Scientist: The target is a bacterial ester cyclase, with this sequence: MESIEKKKLIKQLHYIWNSGEKEAIPEVYSTDCIVHWPKGWAEHESRGLDGVRQAIEKIRSAFPDWHEEVVDMVAEGNKVVTRYVSTGTLLGSYAGIKEAGKKVEFDEISIYRIEGGKVIEQWCLSDDLSTLRQIGRLEESADL

The starting minibinder is: GVTKADLKNHVRAAIQLLASSNGDPDDVEIAAPGAKRIRRSIQKMIGDDEGVLDRFSSLMQQLIDAAAAKEPLSEDIEAAVFKLIDNLKPR

Computed backbone of the complex, before any changes:
Amino acid sequence: MESIEKKKLIKQLHYIWNSGEKEAIPEVYSTDCIVHWPKGWAEHESRGLDGVRQAIEKIRSAFPDWHEEVVDMVAEGNKVVTRYVSTGTLLGSYAGIKEAGKKVEFDEISIYRIEGGKVIEQWCLSDDLSTLRQIGRLEESADL
Amino acid sequence: GVTKADLKNHVRAAIQLLASSNGDPDDVEIAAPGAKRIRRSIQKMIGDDEGVLDRFSSLMQQLIDAAAAKEPLSEDIEAAVFKLIDNLKPR
């Protein structure tokens, strides 16, 4: 698979996360895929198509307007890296009234390993410090 | 099944991709099959009302054509797509 085709696959992947079209997940993820989430998250991994489906449902239930804007993409070998800006408005019934209606905007980086024209492995890093401050779960005294 | 809220999310994602594409053929080539999937979801919801289905496809094609030409998307056409979805009558 050429680099341009790998980059197009990953653009399609971000589109699926932005749309929430669960039936399109198998077009970009392998049935044996694994997604490694940031170490600070409660869920460390999602496995298989059902694991990805559940992850998409979880983020979109919290942020119905969830959007990933790819701002940089590089490809080498069987890997693609995206840097993207994730945005959303927190649903009040999920987070309580203090966080309700808060907008988030933060950088993420993912590395995708591609085999057989599909993502078989993904590593994700997120600017969790920024996210927690924006939804009011981290006081400014936690400056580093 | 797929709800009107789901359809609006699917359309919003396609429009956002087209609006930010700056004429990138990859983005057009992703949005066009996306529009076809949304058409199929509408068909599952309302049946074979070809007038409504063809109108949806025509509106989305106009947005796709504008993006491919590096032209701004028409706010009136965007609004028409969301209004079409609001007016769907599930069978």

Colleague: All structures and binding changes here are computed, not measured.

Scientist: Binder A13, on helix 1, rests against target Y15, N18 and S19. What does A13K do?

Colleague: Predicted affinity is much lower. Lysine keeps N18 and S19 but loses Y15. Binder N9 gains a hydrogen bond, while binder A14 and Q16 lose their contacts. The long side chain probably wedges the helix away.

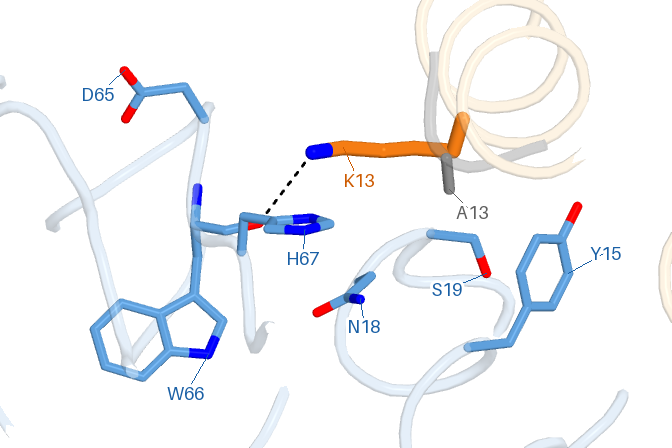
A13K beside target Y15, N18, S19 and H67, with the old side chain gray, the new one orange and target residues blue. Dashes in these pictures mark polar contacts in a single prediction; the text goes by what most predictions agree on, which may be fewer bonds.

Scientist: And H10Q, where histidine touches target S19 and E21?

Colleague: Predicted affinity is higher, so this becomes the baseline. Glutamine keeps both contacts, and binder N9 now hydrogen-bonds to target R60 and the backbone of N18 and S19. The more flexible side chain may let its neighbor settle in.

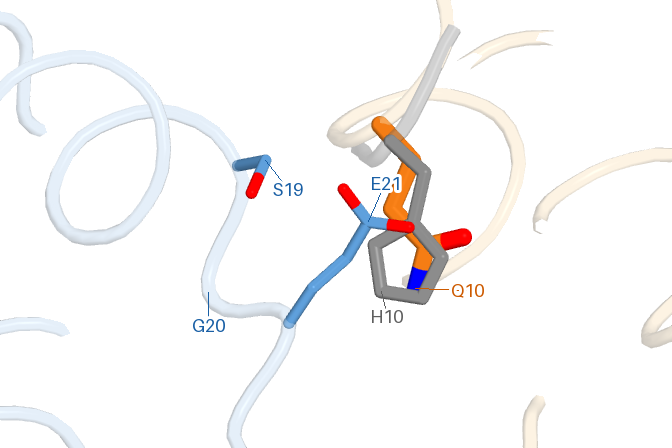
H10Q with target S19, G20 and E21.

Scientist: Suppose Q10H reverses that, alongside I38R on helix 2, where isoleucine only grazes target E21.

Colleague: That gives much lower predicted affinity and no reliable binding pose. Giving up glutamine probably contributes, but arginine's share cannot be separated.

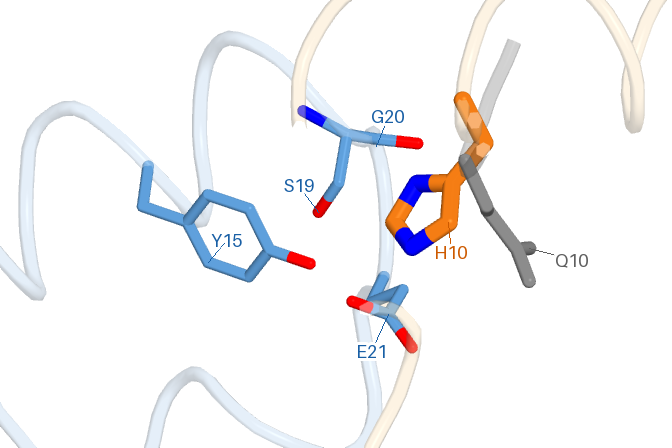
Q10H overlaid on the earlier pose, near target Y15, S19 and E21.

Scientist: Binder I30, on helix 2, nestles against target K11, Q12 and Y15. How does I30R fare?

Colleague: Predicted affinity falls sharply, and the binder cannot be placed with confidence. A positive charge likely suits neither the packing role nor the nearby target lysines.

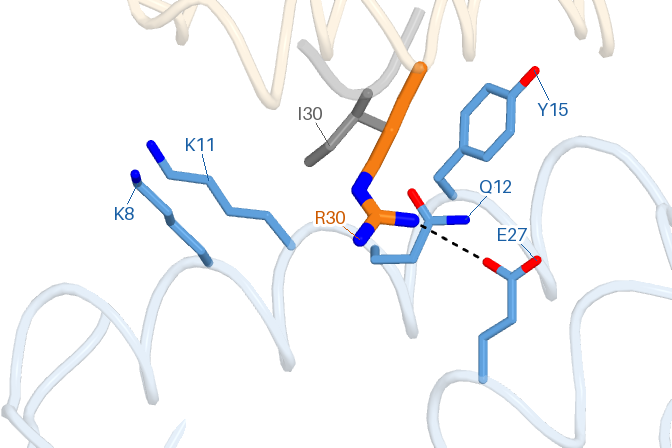
I30R among target K8, K11, Q12 and Y15.

Scientist: What about N9H, replacing the asparagine bonded to target N18, S19 and R60?

Colleague: Predicted affinity is lower. Histidine instead touches target P64 and hydrogen-bonds to its backbone, apparently a poor trade for the network made by the compact amide.

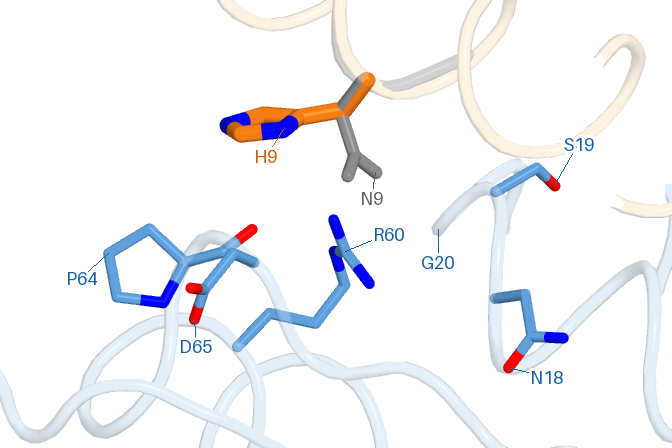
N9H with target N18, S19, R60 and P64.

Scientist: Take Q10M, Q16R and V28I together. Binder Q10 touches target S19 and E21, binder Q16 hydrogen-bonds to and leans on target H67, and binder V28 has no stable contact.

Colleague: This variant has higher predicted affinity and becomes the baseline. Methionine lies against E21, arginine keeps both H67 interactions, and isoleucine stays uninvolved. Binder R37 now presses against target E21 and A24 and regains a salt bridge to target E27 that was lost with H10Q. No single substitution can take the credit.

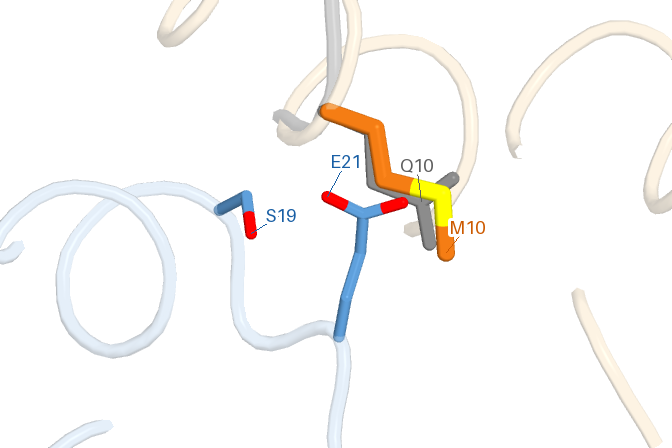
Q10M beside target S19 and E21.

Scientist: What if M10Q, next to target E21, comes with L17Q, whose helix 1 leucine lies against target Y15?

Colleague: Predicted affinity is far lower. Binder Q10 touches S19 and E21, and binder Q17 still meets Y15. However, binder A14 loses Y15, and binder D24 loses its salt bridge to target K11. A polar amide may sit poorly on the aromatic ring, though either substitution could contribute.

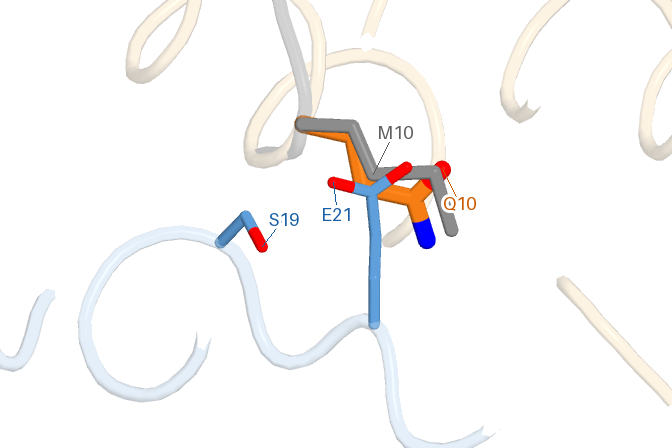
M10Q beside target S19 and E21.

Scientist: Now L17Q comes with N22G and E29D. The binder's loop residue N22 has no lasting contact, while its E29, on helix 2, touches target K8 and forms a salt bridge with it.

Colleague: Again predicted affinity is much lower. Glutamine still meets Y15, aspartate keeps the bridge, and binder K44 pairs with target E23. Binder N9 loses its hydrogen bonds, which may outweigh that gain.

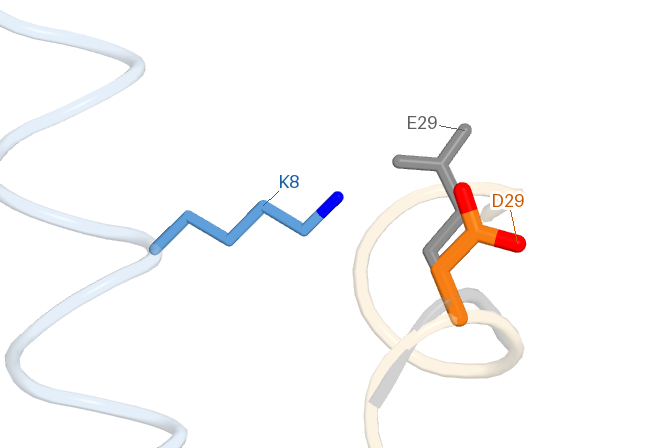
E29D with target K8.

Scientist: How about A13P and D26G? The alanine sits against target Y15, N18 and S19, and the aspartate against target K8.

Colleague: There is a large drop in predicted affinity. Proline keeps alanine's contacts, glycine hardly reaches K8, and binder N9 trades its network for a bond to the backbone of target P64. Both new residues tend to destabilize helices, which may shift the binder.

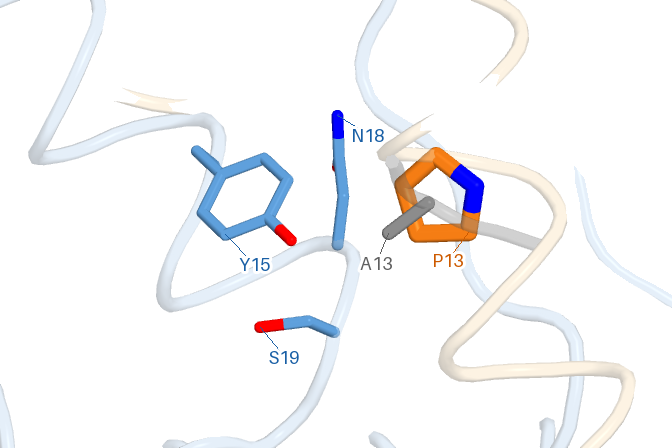
A13P against target Y15, N18 and S19.

Scientist: And E29D alone, at the salt bridge to target K8?

Colleague: Predicted affinity is essentially unchanged, and the baseline stays. Aspartate loses the packing but keeps the bridge, suggesting that charge matters more than length here.

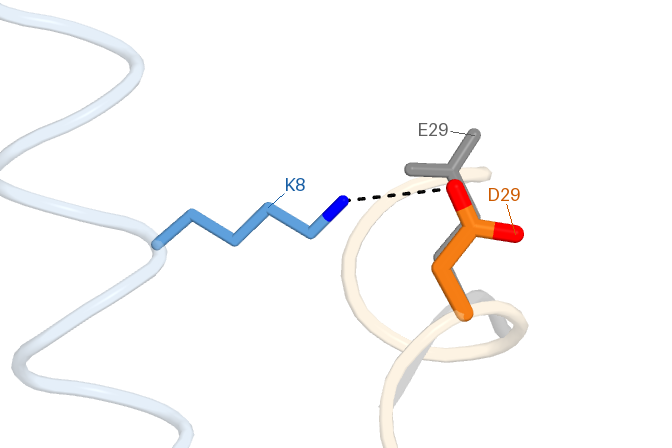
E29D beside target K8.

Scientist: Consider A13L, A14R and I38F. Both alanines touch target Y15, the first also N18 and S19, and the isoleucine brushes target E21.

Colleague: Predicted affinity is much lower, with no dependable pose. Crowding where helix 1 approaches Y15 is plausible, as with A13K, but the three effects are entangled.

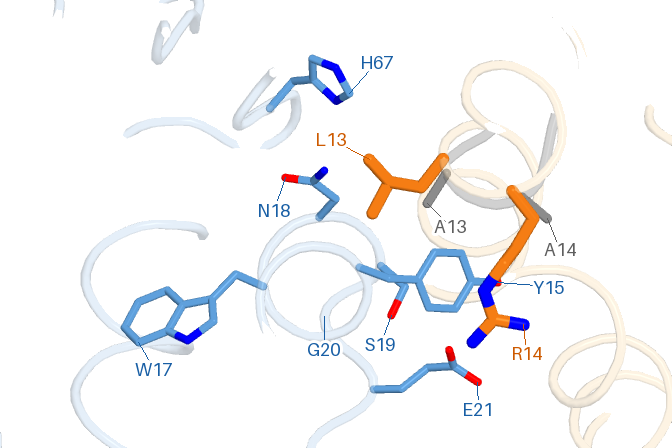
A13L and A14R overlaid on the earlier pose, near target Y15, N18 and S19.

Scientist: What of D27E with R37Q? On helix 2, the aspartate pairs with target K11, while the arginine bridges target E21 and E27 and touches A24.

Colleague: Together they leave predicted affinity far lower and the pose uncertain. Neutral glutamine cannot form arginine's salt bridges, a likely cost, though the longer glutamate may also matter.

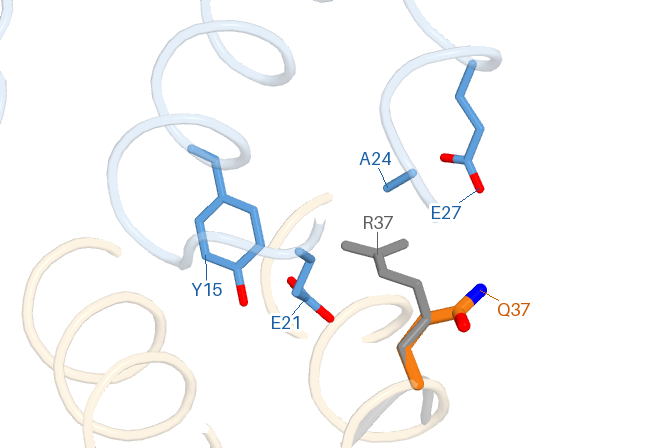
R37Q overlaid on the earlier pose, with target E21, A24 and E27.

Scientist: L17V and E29M change the residues facing target Y15 and K8, respectively. What happens?

Colleague: Predicted affinity drops steeply. Valine still touches Y15, but methionine makes no steady contact. Binder A14, I30 and R37 also lose target Y15, Q12 and E27, respectively. Both the missing charge and valine's shorter reach could loosen the fit.

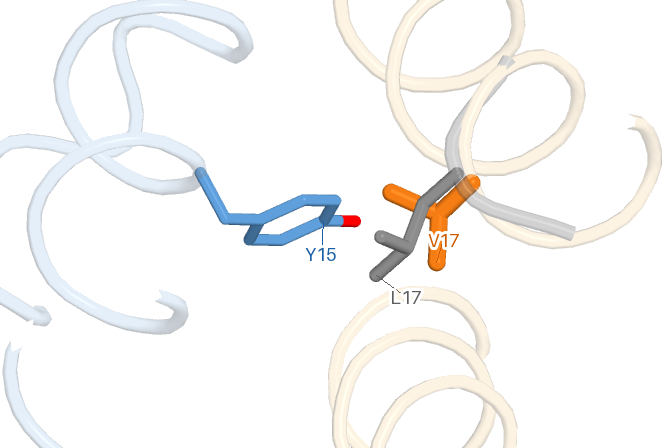
L17V against target Y15.

Scientist: What does L17Q do by itself, at target Y15?

Colleague: It is enough to make predicted affinity much lower. Glutamine stays on Y15, yet binder A14 loses that ring and binder D24 loses target K11, just as when M10Q accompanies it. Leucine's nonpolar bulk seems to seat this whole region.

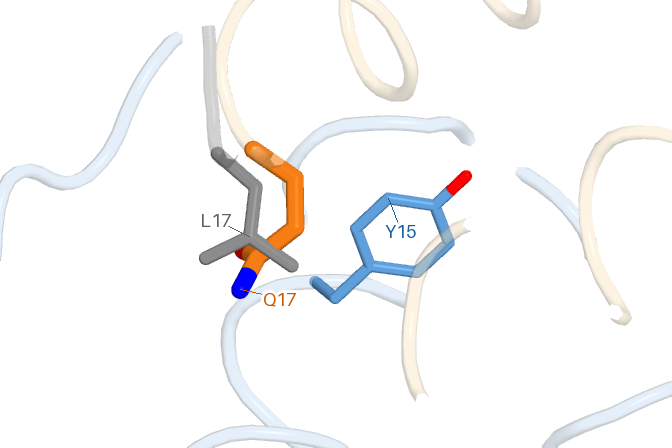
L17Q against target Y15.

Scientist: And A14E, at another residue touching target Y15?

Colleague: Predicted affinity is far lower, and no trustworthy pose emerges. There is probably too little room beside the ring for a larger, charged side chain.

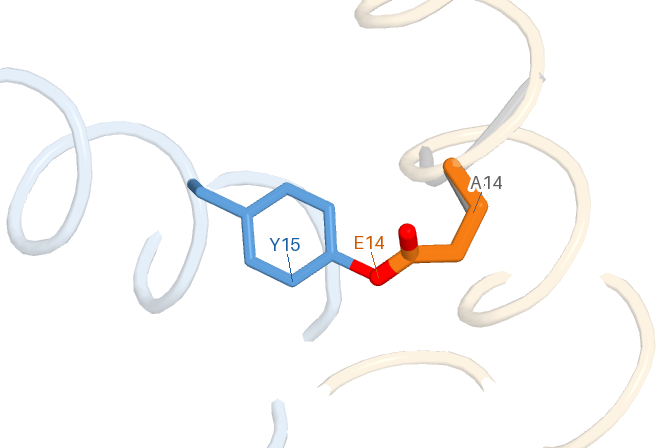
A14E overlaid on the earlier pose, beside target Y15.

Scientist: How do R16D, I30V and R37Q combine? The first arginine holds target H67, the isoleucine meets target K11, Q12 and Y15, and the second arginine bridges target E21 and E27.

Colleague: The result is much lower predicted affinity, without a clear pose. Shortening all three side chains and removing two positive charges could weaken several patches at once.

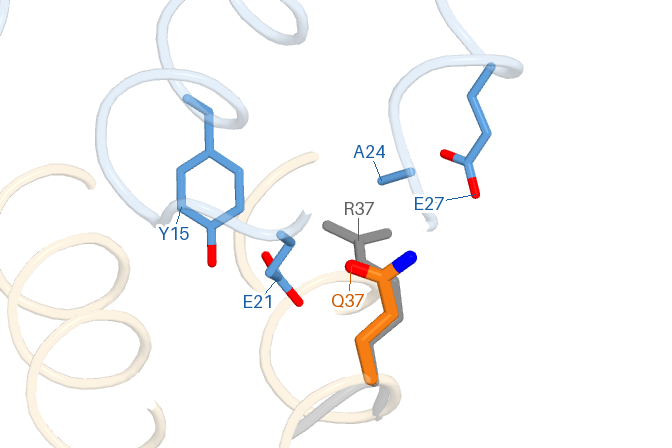
R37Q overlaid on the earlier pose, near target Y15, E21, A24 and E27.

Scientist: What about I30L and R37E at those same sites, plus S41L, where serine just skims target E23?

Colleague: Predicted affinity is again far lower, and the placement is unresolved. Glutamate would face the target's acidic E21 and E27, so repulsion is plausible, but either leucine could also contribute.

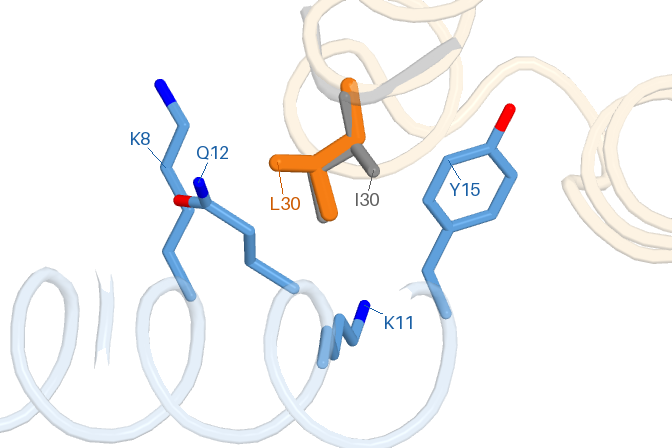
I30L overlaid on the earlier pose, among target K8, K11, Q12 and Y15.

Scientist: Suppose E29D, at target K8, comes with P33K, replacing a helix 2 proline that has no stable contact.

Colleague: Predicted affinity is higher, making this the baseline. Binder D29 both touches and bridges target K8, which also gains a salt bridge from binder D26 and contact with binder I30. Binder A14 loses target Y15. Since E29D alone changes little, P33K appears to matter, alone or in partnership. The new lysine sits near the like-charged K8, which does not explain a gain, so removing proline may be what helps, by relaxing the helix.

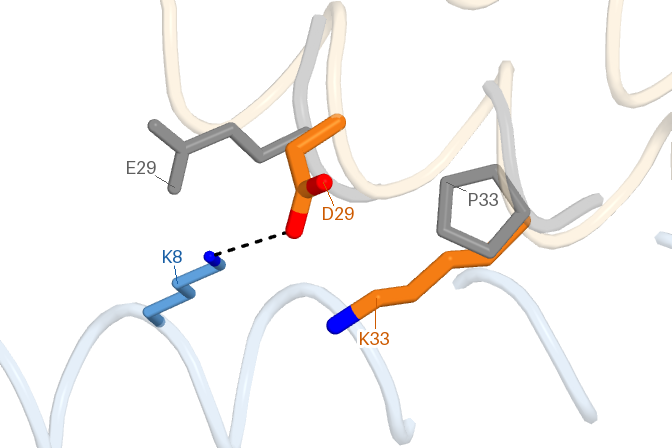
E29D and P33K with target K8.

Scientist: Which design comes out best overall?

Colleague: That one, with much higher predicted affinity than the start. It carries H10M, Q16R, V28I, E29D and P33K: GVTKADLKNMVRAAIRLLASSNGDPDDIDIAAKGAKRIRRSIQKMIGDDEGVLDRFSSLMQQLIDAAAAKEPLSEDIEAAVFKLIDNLKPR

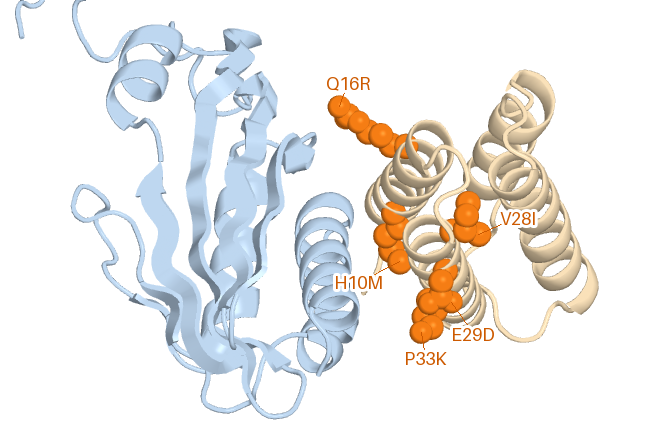
The final complex, with the target pale blue, the binder pale orange and side chains that differ from the start as orange spheres.

Scientist: So what does this target want from a binder?

Colleague: The predictions favor nonpolar packing around target Y15, from binder L17 and I30, with small alanines at binder positions 13 and 14. Nearby, they favor asparagine at 9 for hydrogen bonds to target N18, S19 and R60. Methionine or glutamine at 10 fits against target E21, and arginine or glutamine at 16 reaches target H67.

They also favor matched charges around that core: binder D24 and D27 facing target K11, binder D26 and either acidic residue at 29 facing target K8, and binder R37 facing target E21 and E27. They argue against bulk or charge at binder positions 13 and 14, a polar residue at 17 and a positive charge at 30. Less directly, because the evidence comes from combined substitutions, they also discourage proline within these helices and removing the charges at 29 and 37.